# Antibody Fv mutants against a bacterial antibiotic biosynthesis monooxygenase

The Fv covered a largely helical surface of a bacterial antibiotic biosynthesis monooxygenase, together with adjoining strands and loops.

Target sequence: MSGEYVKKSYYAVIFTSTRNEEDEGYAEMAEEMEQLARQQEGFISMDTAQGPTNITVCYWTSLEAISAWKHQVRHRQAQKLGKSKWYRDYSVKVCRVEKDYSFRFEK

Starting Fv: VH: EVQLVQSGAEVKKPGSSVKVSCKASGGTSILYSISWVRQAPGQGLEWMGGIVPIWETINYAQKFQGRVTITADESTSTAYMELSSLRSEDTAVYYCARINYDDEDDDGDAHSWGQGTLVTVSS VL: NFMLTQPHSVSESPGKTVTISCTRSSGRIDNKFVYWYQQRPGSAPTTVIYRDDERPSGVPDRFSGSIDSSSNSASLTISGLKTEDEADYYCQSFDVSVDTYVFGGGTKLTVL

Modelled complex:
């Protein structure tokens, strides 16, 4: 059986948020969470865009990995702080990646 | 609250196939998995495979690869497990179990279990 | 690929406390959640602990779960044992490398 026979799906979690004016401690916690996420089994990669609306896309190998990260002890603490202190609003989308391709352009 | 009701007991001959259904009622989640787990008489629980119906993402335990087919019909909230080339050692109770992934409730990923379906394989 | 190992049986008297272990053979137990199921004779399993240490609605607080990273094991602890607790108990986790569920072999609890 070749690896081409069994192609695993992978998943994206899209987190979109805007912050309250009072966001003391957010950047430090966000950096801690990024580093911790990269250590989780099933983590693939993460992209972040900062602005008036922040967007973070995390890629995972399975729904079980997403669930484990959602409920990871330190991440749960960060989520509670976000809901009570930092976020004015947020949304979460869990997606299956159907197709990917990329280029790396030379200088 | 999600309840899972499975199809009734079946008696099968060696070499035939069986298809067990698992119908969900209640609940509003669209992102969930259904796992199939069997238990031979006097034995422990054995995972056979699972499906995420909205995407039809299917994963089988290696032991059952090639003999098991798991499907789902979202319009009827029903999952199916079909096991082919039955042998006497396939005599077992077959369970379905469900986990919901698309809620913010901390209780969302506690498993709901069906009542079980006895499949007896005998000549 | 890993296994979850449980003692085959445990017994204890009503009112006492019992602990059922679940040891992971390779990889870390604390990387994925551990679930615990109770199965009484002739019945389907029911969840008594999910996500390592959380109880579903309706499960008494005398059931508790824990993780010991140093021994690479999970434990189900039942205090104030009642005769109705006599059942088989299974631990379960997830193997990310092959995207499969892994069950422990089960532990028969006898309440004498």
């Amino acid at each position: 059986m070749s690896g081409e026979y069994v192609k695993k799906s992978y998943y994206a979690v899209i987190f979109t948020s805007t912050r309250n004016e009072e966001d003391e401690g957010y950047a430090e916690m966000a950096e801690e969470m990024e580093q911790l996420a990269r250590q989780q089994e099933g983590f693939i990669s993460m992209d972040t865009a900062q602005g008036p609306t922040n967007i973070t896309v995390c890629y995972w190998t399975s729904l079980e990995a997403i669930s484990a990260w959602k409920h990871q002890v330190r991440h749960r603490q960060a989520q509670k702080l976000g809901k009570s202190k930092w976020y004015r609003d947020y949304s979460v989308k869990v997606c299956r990646v159907e197709k990917d391709y990329s280029f790396r352009f030379e200088k | 609250e999600v309840q899972l009701v499975q199809s009734g007991a079946e008696v099968k001959k060696p070499g035939s196939s069986v298809k067990v259904s698992c119908k969900a009622s209640g609940g509003t989640s669209i992102l969930y998995s259904i796992s199939w787990v069997r238990q031979a008489p006097g034995q422990g629980l054995e995972w056979m495979g699972g499906i995420v119906p909205i995407w039809e993402t299917i994963n089988y335990a290696q032991k059952f690869q090639g003999r098991v087919t798991i499907t789902a019909d979202e319009s009827t909230s029903t999952a199916y497990m079909e096991l082919s080339s039955l042998r006497s050692e396939d005599t077992a109770v077959y369970y379905c179990a469900r986990i919901n992934y698309d809620d913010e409730d901390d209780d969302g990923d506690a498993h709901s279990w069906g009542q079980g379906t006895l499949v007896t394989v005998s000549s | 690929n890993f296994m979850l190992t449980q003692p085959h049986s445990v017994s204890e008297s009503p009112g006492k406390t019992v602990t059922i272990s679940c040891t992971r053979s390779s990889g870390r137990i604390d990387n994925k959640f551990v679930y615990w199921y109770q199965q009484r004779p002739g019945s389907a399993p029911t969840t008594v602990i999910y996500r390592d240490d959380e109880r579903p609605s309706g499960v008494p607080d005398r059931f508790s779960g824990s993780i010991d990273s140093s021994s690479n094991s999970a434990s189900l602890t039942i205090s104030g044992l009642k005769t109705e607790d006599e059942a088989d108990y299974y631990c379960q986790s997830f193997d990310v490398s092959v995207d499969t569920y892994v069950f422990g072999g089960g532990t028969k609890l006898t309440v004498l």

All structures and effects on binding were computational predictions, not measurements. Numbering runs sequentially along each chain. Antibody residues are marked heavy or light, and unmarked residues belong to the target. Each mutant was built on and compared with the parent sequence, the best design up to that point.

## Light Asn31→Asp

Light Asn31, in CDR-L1, lay against Glu41 and hydrogen-bonded to it. Following mutation to aspartate, predicted binding was essentially unaltered. The hydrogen bond gave way to a close pairing of negative charges, suggesting that it had contributed little.

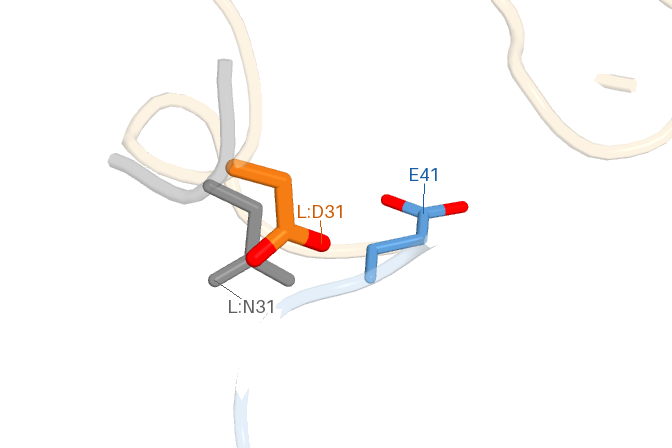
Light Asn31→Asp beside Glu41, with the old side chain gray, the new one orange and target residues blue. In every panel, a dashed line is a polar contact in that particular model; the discussion ignores those that don't recur across predictions.

## Heavy Trp55→Thr

Heavy Trp55, in CDR-H2, contacted Tyr11, Leu63, Val94, Cys95 and Arg96, with a backbone hydrogen bond to the last. Threonine appeared detrimental to modelled binding. The mutant could not be placed reliably, but so small a residue probably could not cover the indole's largely nonpolar patch.

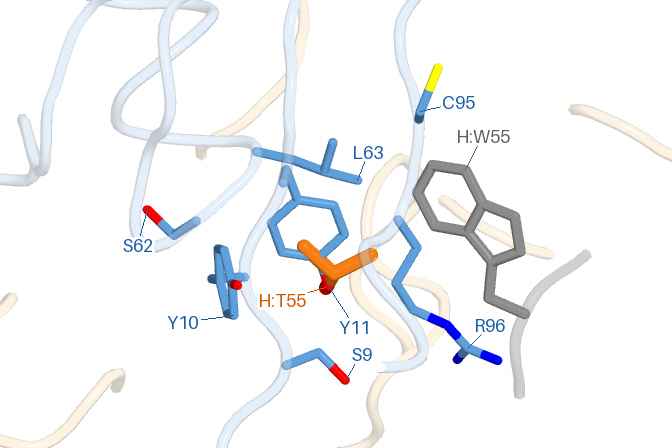
Heavy Trp55→Thr, overlaid on the parent pose, near Tyr11, Leu63, Cys95 and Arg96.

## Heavy Asp103→Gln

Heavy Asp103, in CDR-H3, formed a backbone hydrogen bond with Lys70. The Fv bearing glutamine was predicted to engage the target about as tightly as the parent sequence. The bond persisted, as might be expected of a main-chain interaction.

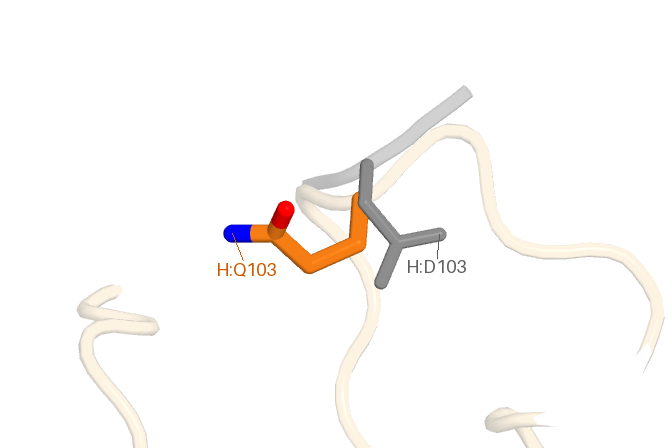
Heavy Asp103→Gln, with no target residue near enough to draw.

## Heavy Asp103→Tyr

The same aspartate, bonded to Lys70, was changed to tyrosine. Following this mutation, the Fv was computed to bind about as strongly as before. Tyrosine kept the bond and touched Ile66, Lys70, Val92 and Val94, while heavy Asp106 gained a salt bridge with Lys70. Why these additions brought no benefit was unclear.

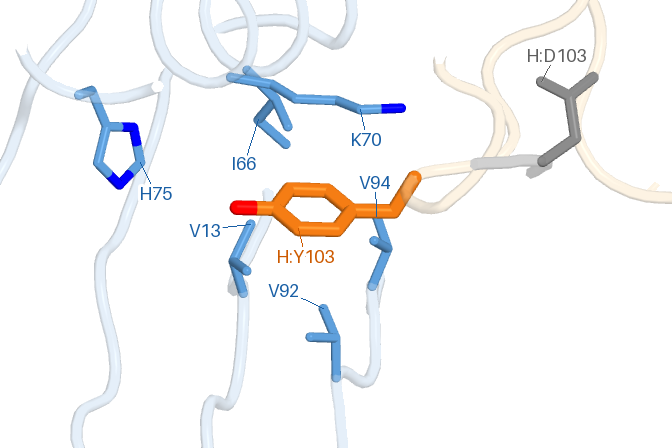
Heavy Asp103→Tyr, with the parent overlaid on the mutant pose, near Ile66, Lys70, Val92 and Val94.

## Light Asn31→Tyr

Tyrosine replaced light Asn31, a hydrogen-bonding partner of Glu41. Following the mutation, modelled binding was effectively unchanged. The ring rested on Glu41 without the bond, which again seemed dispensable.

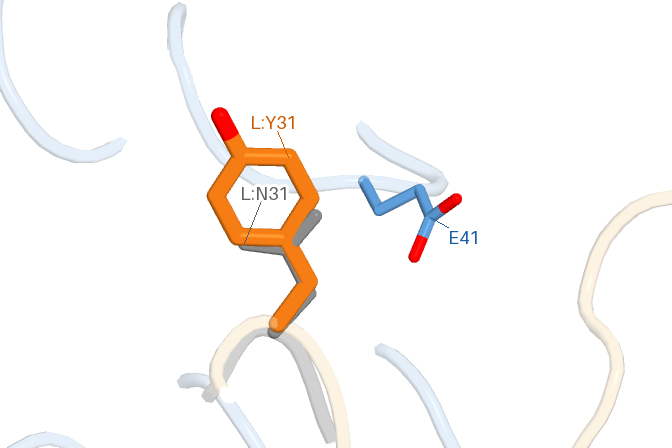
Light Asn31→Tyr beside Glu41.

## Light Asn31→Arg, Glu54→Gln and Asp99→Tyr

Light Asn31 contacted Glu41, while light Glu54 (CDR-L2) and light Asp99 (CDR-L3) formed salt bridges with Arg76 and Lys8, respectively. Together, the mutations appeared harmful to predicted binding. No dependable pose emerged. Removing both acidic partners was a plausible cause, although no single mutation could be blamed.

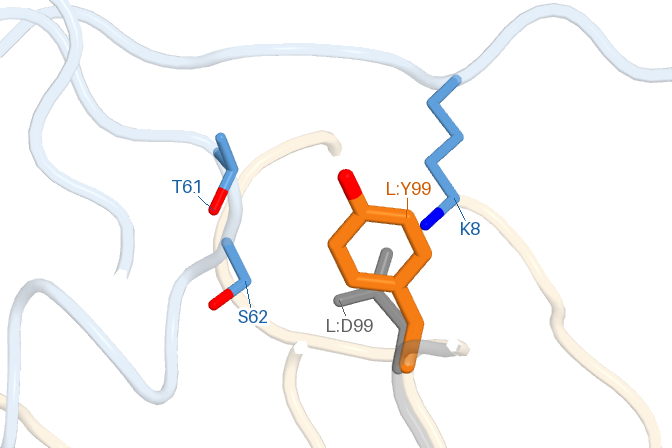
Light Asp99→Tyr, overlaid on the parent pose, near Lys8, Thr61 and Ser62.

## Heavy Tyr101→Phe

Heavy Tyr101, in CDR-H3, sat against Leu63, Glu64 and Ser67 and hydrogen-bonded to Glu64. The Fv bearing phenylalanine was predicted to engage the target more tightly, and became the parent sequence. The ring kept the same neighbours without the hydrogen bond. Possibly the hydroxyl had cost more to desolvate than its bond returned.

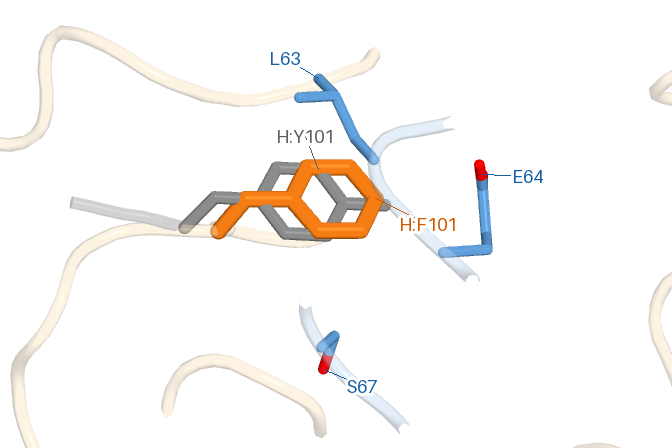
Heavy Tyr101→Phe with Leu63, Glu64 and Ser67.

## Light Phe33→Leu

Light Phe33, in CDR-L1, rested on the helical residues Ala68 and His71. Following mutation to leucine, the Fv was computed to bind far more strongly, and the change was carried forward. Leucine touched Glu64 and Ala68. Light Lys32 gained contact with His71 but lost Ala65 and its hydrogen bond to the Glu41 backbone, and light Asn31 loosened from Glu41. The smaller side chain may have let the loop settle better against the helix.

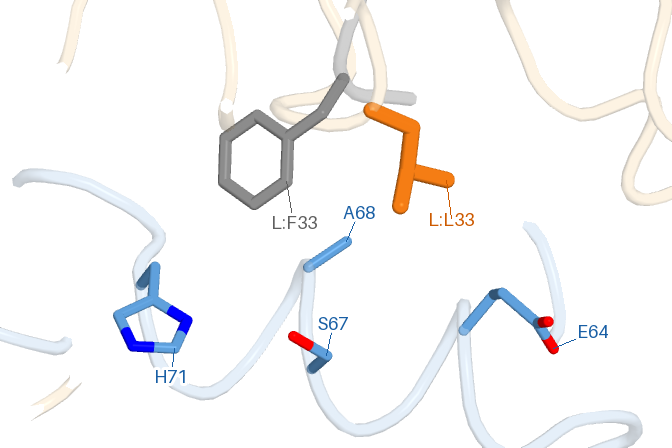
Light Phe33→Leu with Glu64, Ser67, Ala68 and His71.

## Light Asp99→Glu

Light Asp99 formed a salt bridge with Lys8. Following its lengthening to glutamate, predicted binding was about the same. Glutamate kept the bridge and also reached Ser62, suggesting that either acid could serve.

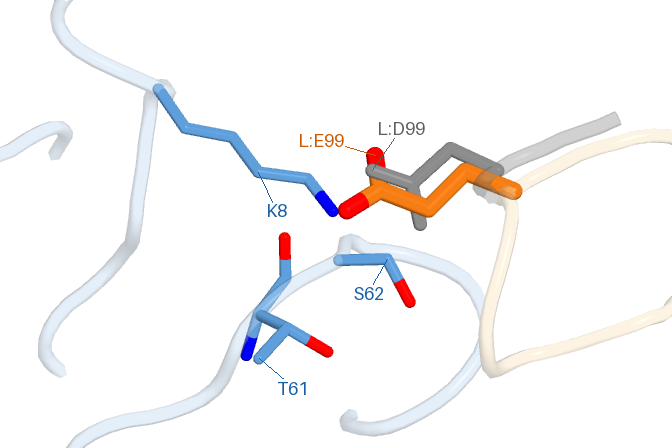
Light Asp99→Glu with Lys8, Thr61 and Ser62.

## Light Asn31→Asp, Lys32→Gly and Arg51→Gln

Light Asn31 now only grazed Glu41 and Ala68, and light Lys32 lay on Ala68 and His71. Light Arg51, in CDR-L2, touched and hydrogen-bonded to His71, close to the similarly charged Arg76. The combination appeared beneficial to modelled binding, and all three mutations entered the parent sequence.

Light Asp31 contacted Glu41 despite their like charges, light Gly32 made no stable contact, and light Gln51 preserved the His71 interactions. Light Asp53 gained a salt bridge with Arg76, and light Leu33 exchanged Glu64 for Ser67 and His71. Removing positive charge near Arg76 may have helped, but the individual contributions were not separated.

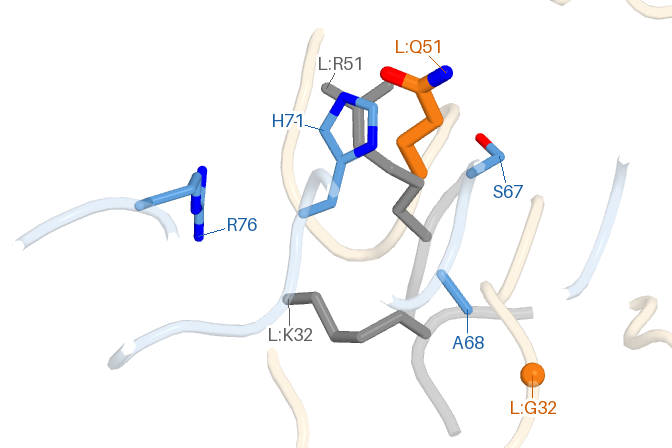
Light Arg51→Gln and Lys32→Gly with target Ser67, Ala68, His71 and Arg76.

## Light Asp99→Glu in the updated parent sequence

Light Asp99, still paired with Lys8, was again mutated to glutamate. This Fv was expected to engage the target about as tightly as the parent sequence. Here glutamate merely brushed Lys8, Thr61 and Ser62, implying that a firm salt bridge was not essential.

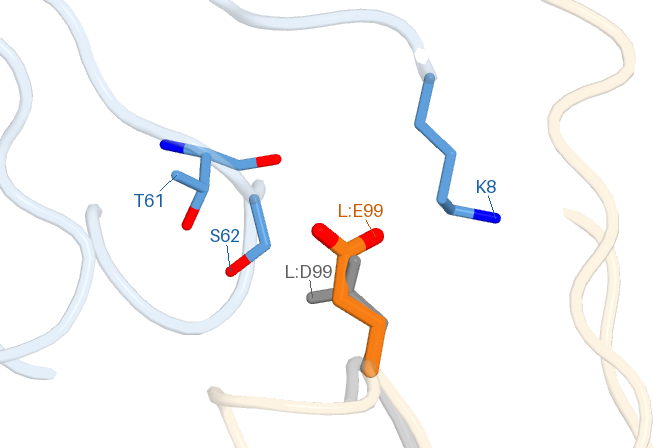
Light Asp99→Glu near Lys8, Thr61 and Ser62.

## Heavy Phe101→Thr

Heavy Phe101 lay against Leu63 and Glu64. Following mutation to threonine, the Fv was predicted to bind far more weakly. Its pose was too uncertain to assign contacts, but a short, polar residue probably could not replace the ring beside Leu63.

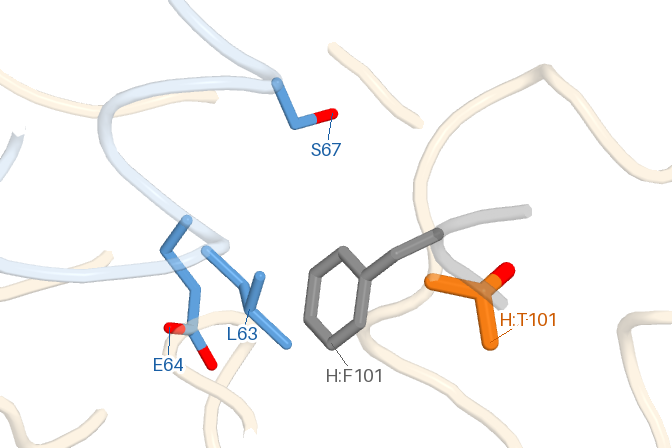
Heavy Phe101→Thr, overlaid on the parent pose, near Leu63, Glu64 and Ser67.

## Light Tyr101→His

Light Tyr101, in CDR-L3, pressed against Glu64 and hydrogen-bonded to it. Following mutation to histidine, computed binding was reduced. Histidine retained a hydrogen bond but lost the packing, suggesting that the larger ring's surface mattered.

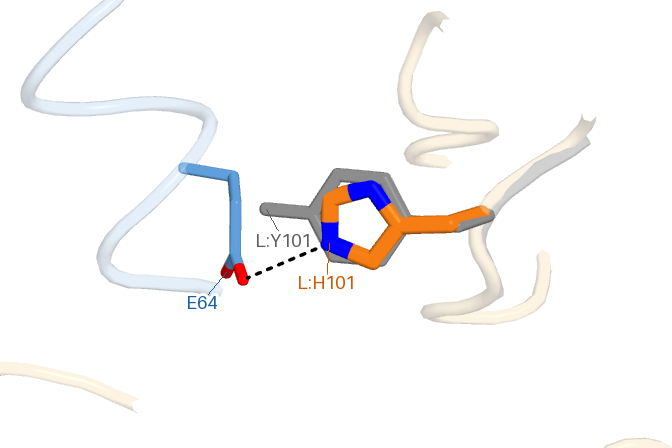
Light Tyr101→His beside Glu64.

## Heavy Trp55→Tyr, heavy Glu104→Tyr and light Phe94→Arg

Heavy Trp55 covered Tyr11, Leu63, Cys95 and Arg96, heavy Glu104 (CDR-H3) skimmed Lys70 and Lys83, and light Phe94 (CDR-L3) rested on Ser62 and Glu64. The combined mutations appeared severely detrimental to predicted binding. No trustworthy pose was obtained. Altering two aromatic contacts at once was a likely cause, though each mutation's share remained unknown.

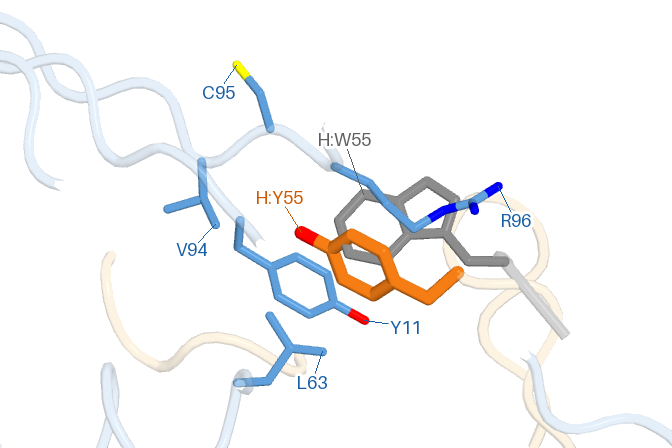
Heavy Trp55→Tyr with Tyr11, Leu63, Val94, Cys95 and Arg96.

## Heavy Phe101→Val

Valine replaced the heavy Phe101 ring that spanned Leu63 and Glu64. The resulting Fv was modelled to engage the target less tightly than the parent sequence. Valine kept Leu63 and made a backbone hydrogen bond to Ser67, but no longer reached Glu64. Its nonpolar character may explain why the penalty was milder than threonine's.

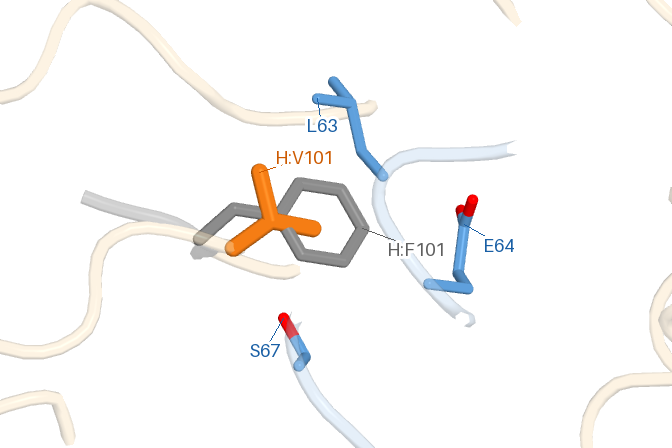
Heavy Phe101→Val with Leu63, Glu64 and Ser67.

## Light Asp31→Ile

Light Asp31 sat against the likewise negative Glu41. Following mutation to isoleucine, the Fv was predicted to bind more weakly. Isoleucine still touched Glu41 and removed the apparent repulsion, so the contacts did not explain the result.

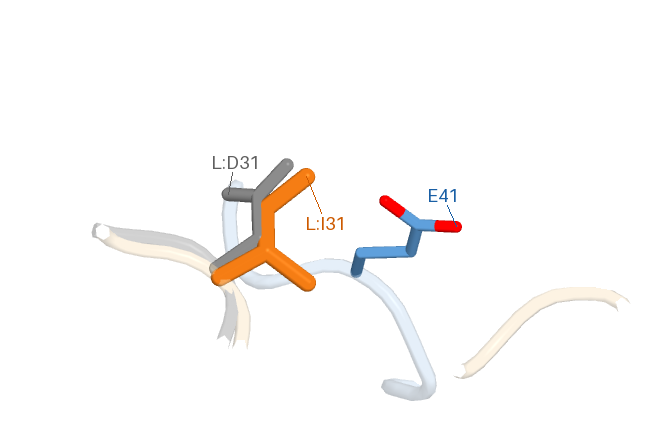
Light Asp31→Ile beside Glu41.

## Final design and target preferences

The best design carried heavy Tyr101→Phe with light Asn31→Asp, Lys32→Gly, Phe33→Leu and Arg51→Gln. Its interface was confidently modelled, and its predicted binding far exceeded that of the starting Fv.

Final Fv: VH: EVQLVQSGAEVKKPGSSVKVSCKASGGTSILYSISWVRQAPGQGLEWMGGIVPIWETINYAQKFQGRVTITADESTSTAYMELSSLRSEDTAVYYCARINFDDEDDDGDAHSWGQGTLVTVSS VL: NFMLTQPHSVSESPGKTVTISCTRSSGRIDDGLVYWYQQRPGSAPTTVIYQDDERPSGVPDRFSGSIDSSSNSASLTISGLKTEDEADYYCQSFDVSVDTYVFGGGTKLTVL

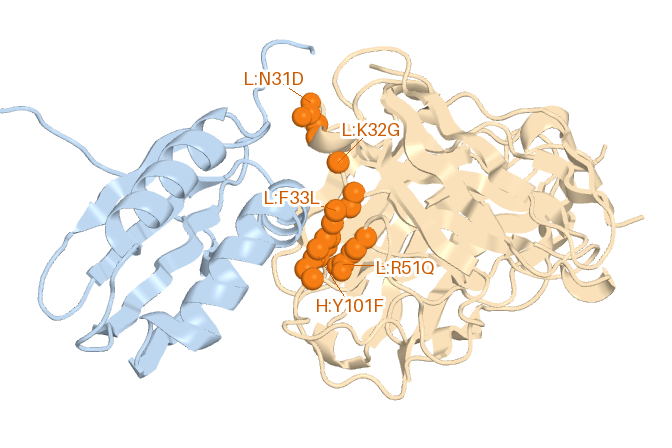
The final complex, with the target pale blue, the Fv pale orange and side chains differing from the start as orange spheres.

The predictions favored an aromatic core around Leu63 and Glu64: tryptophan at heavy 55, reaching onto the strands, phenylalanine at heavy 101 and tyrosine at light 101. Light Phe94 adjoined this core but was never mutated alone. Against Ala68, leucine was strongly preferred to phenylalanine at light 33. Near His71 and Arg76, the favored arrangement combined neutral residues at light 32 and 51 with acids at light 53 and 54, although none was tested singly.

Heavy 103 tolerated glutamine or tyrosine, and light 99 accepted either acid. The predictions argued against small residues in the aromatic core, isoleucine at light 31 and, less certainly, removing the acids at light 54 and 99 together or placing positive charge beside Arg76.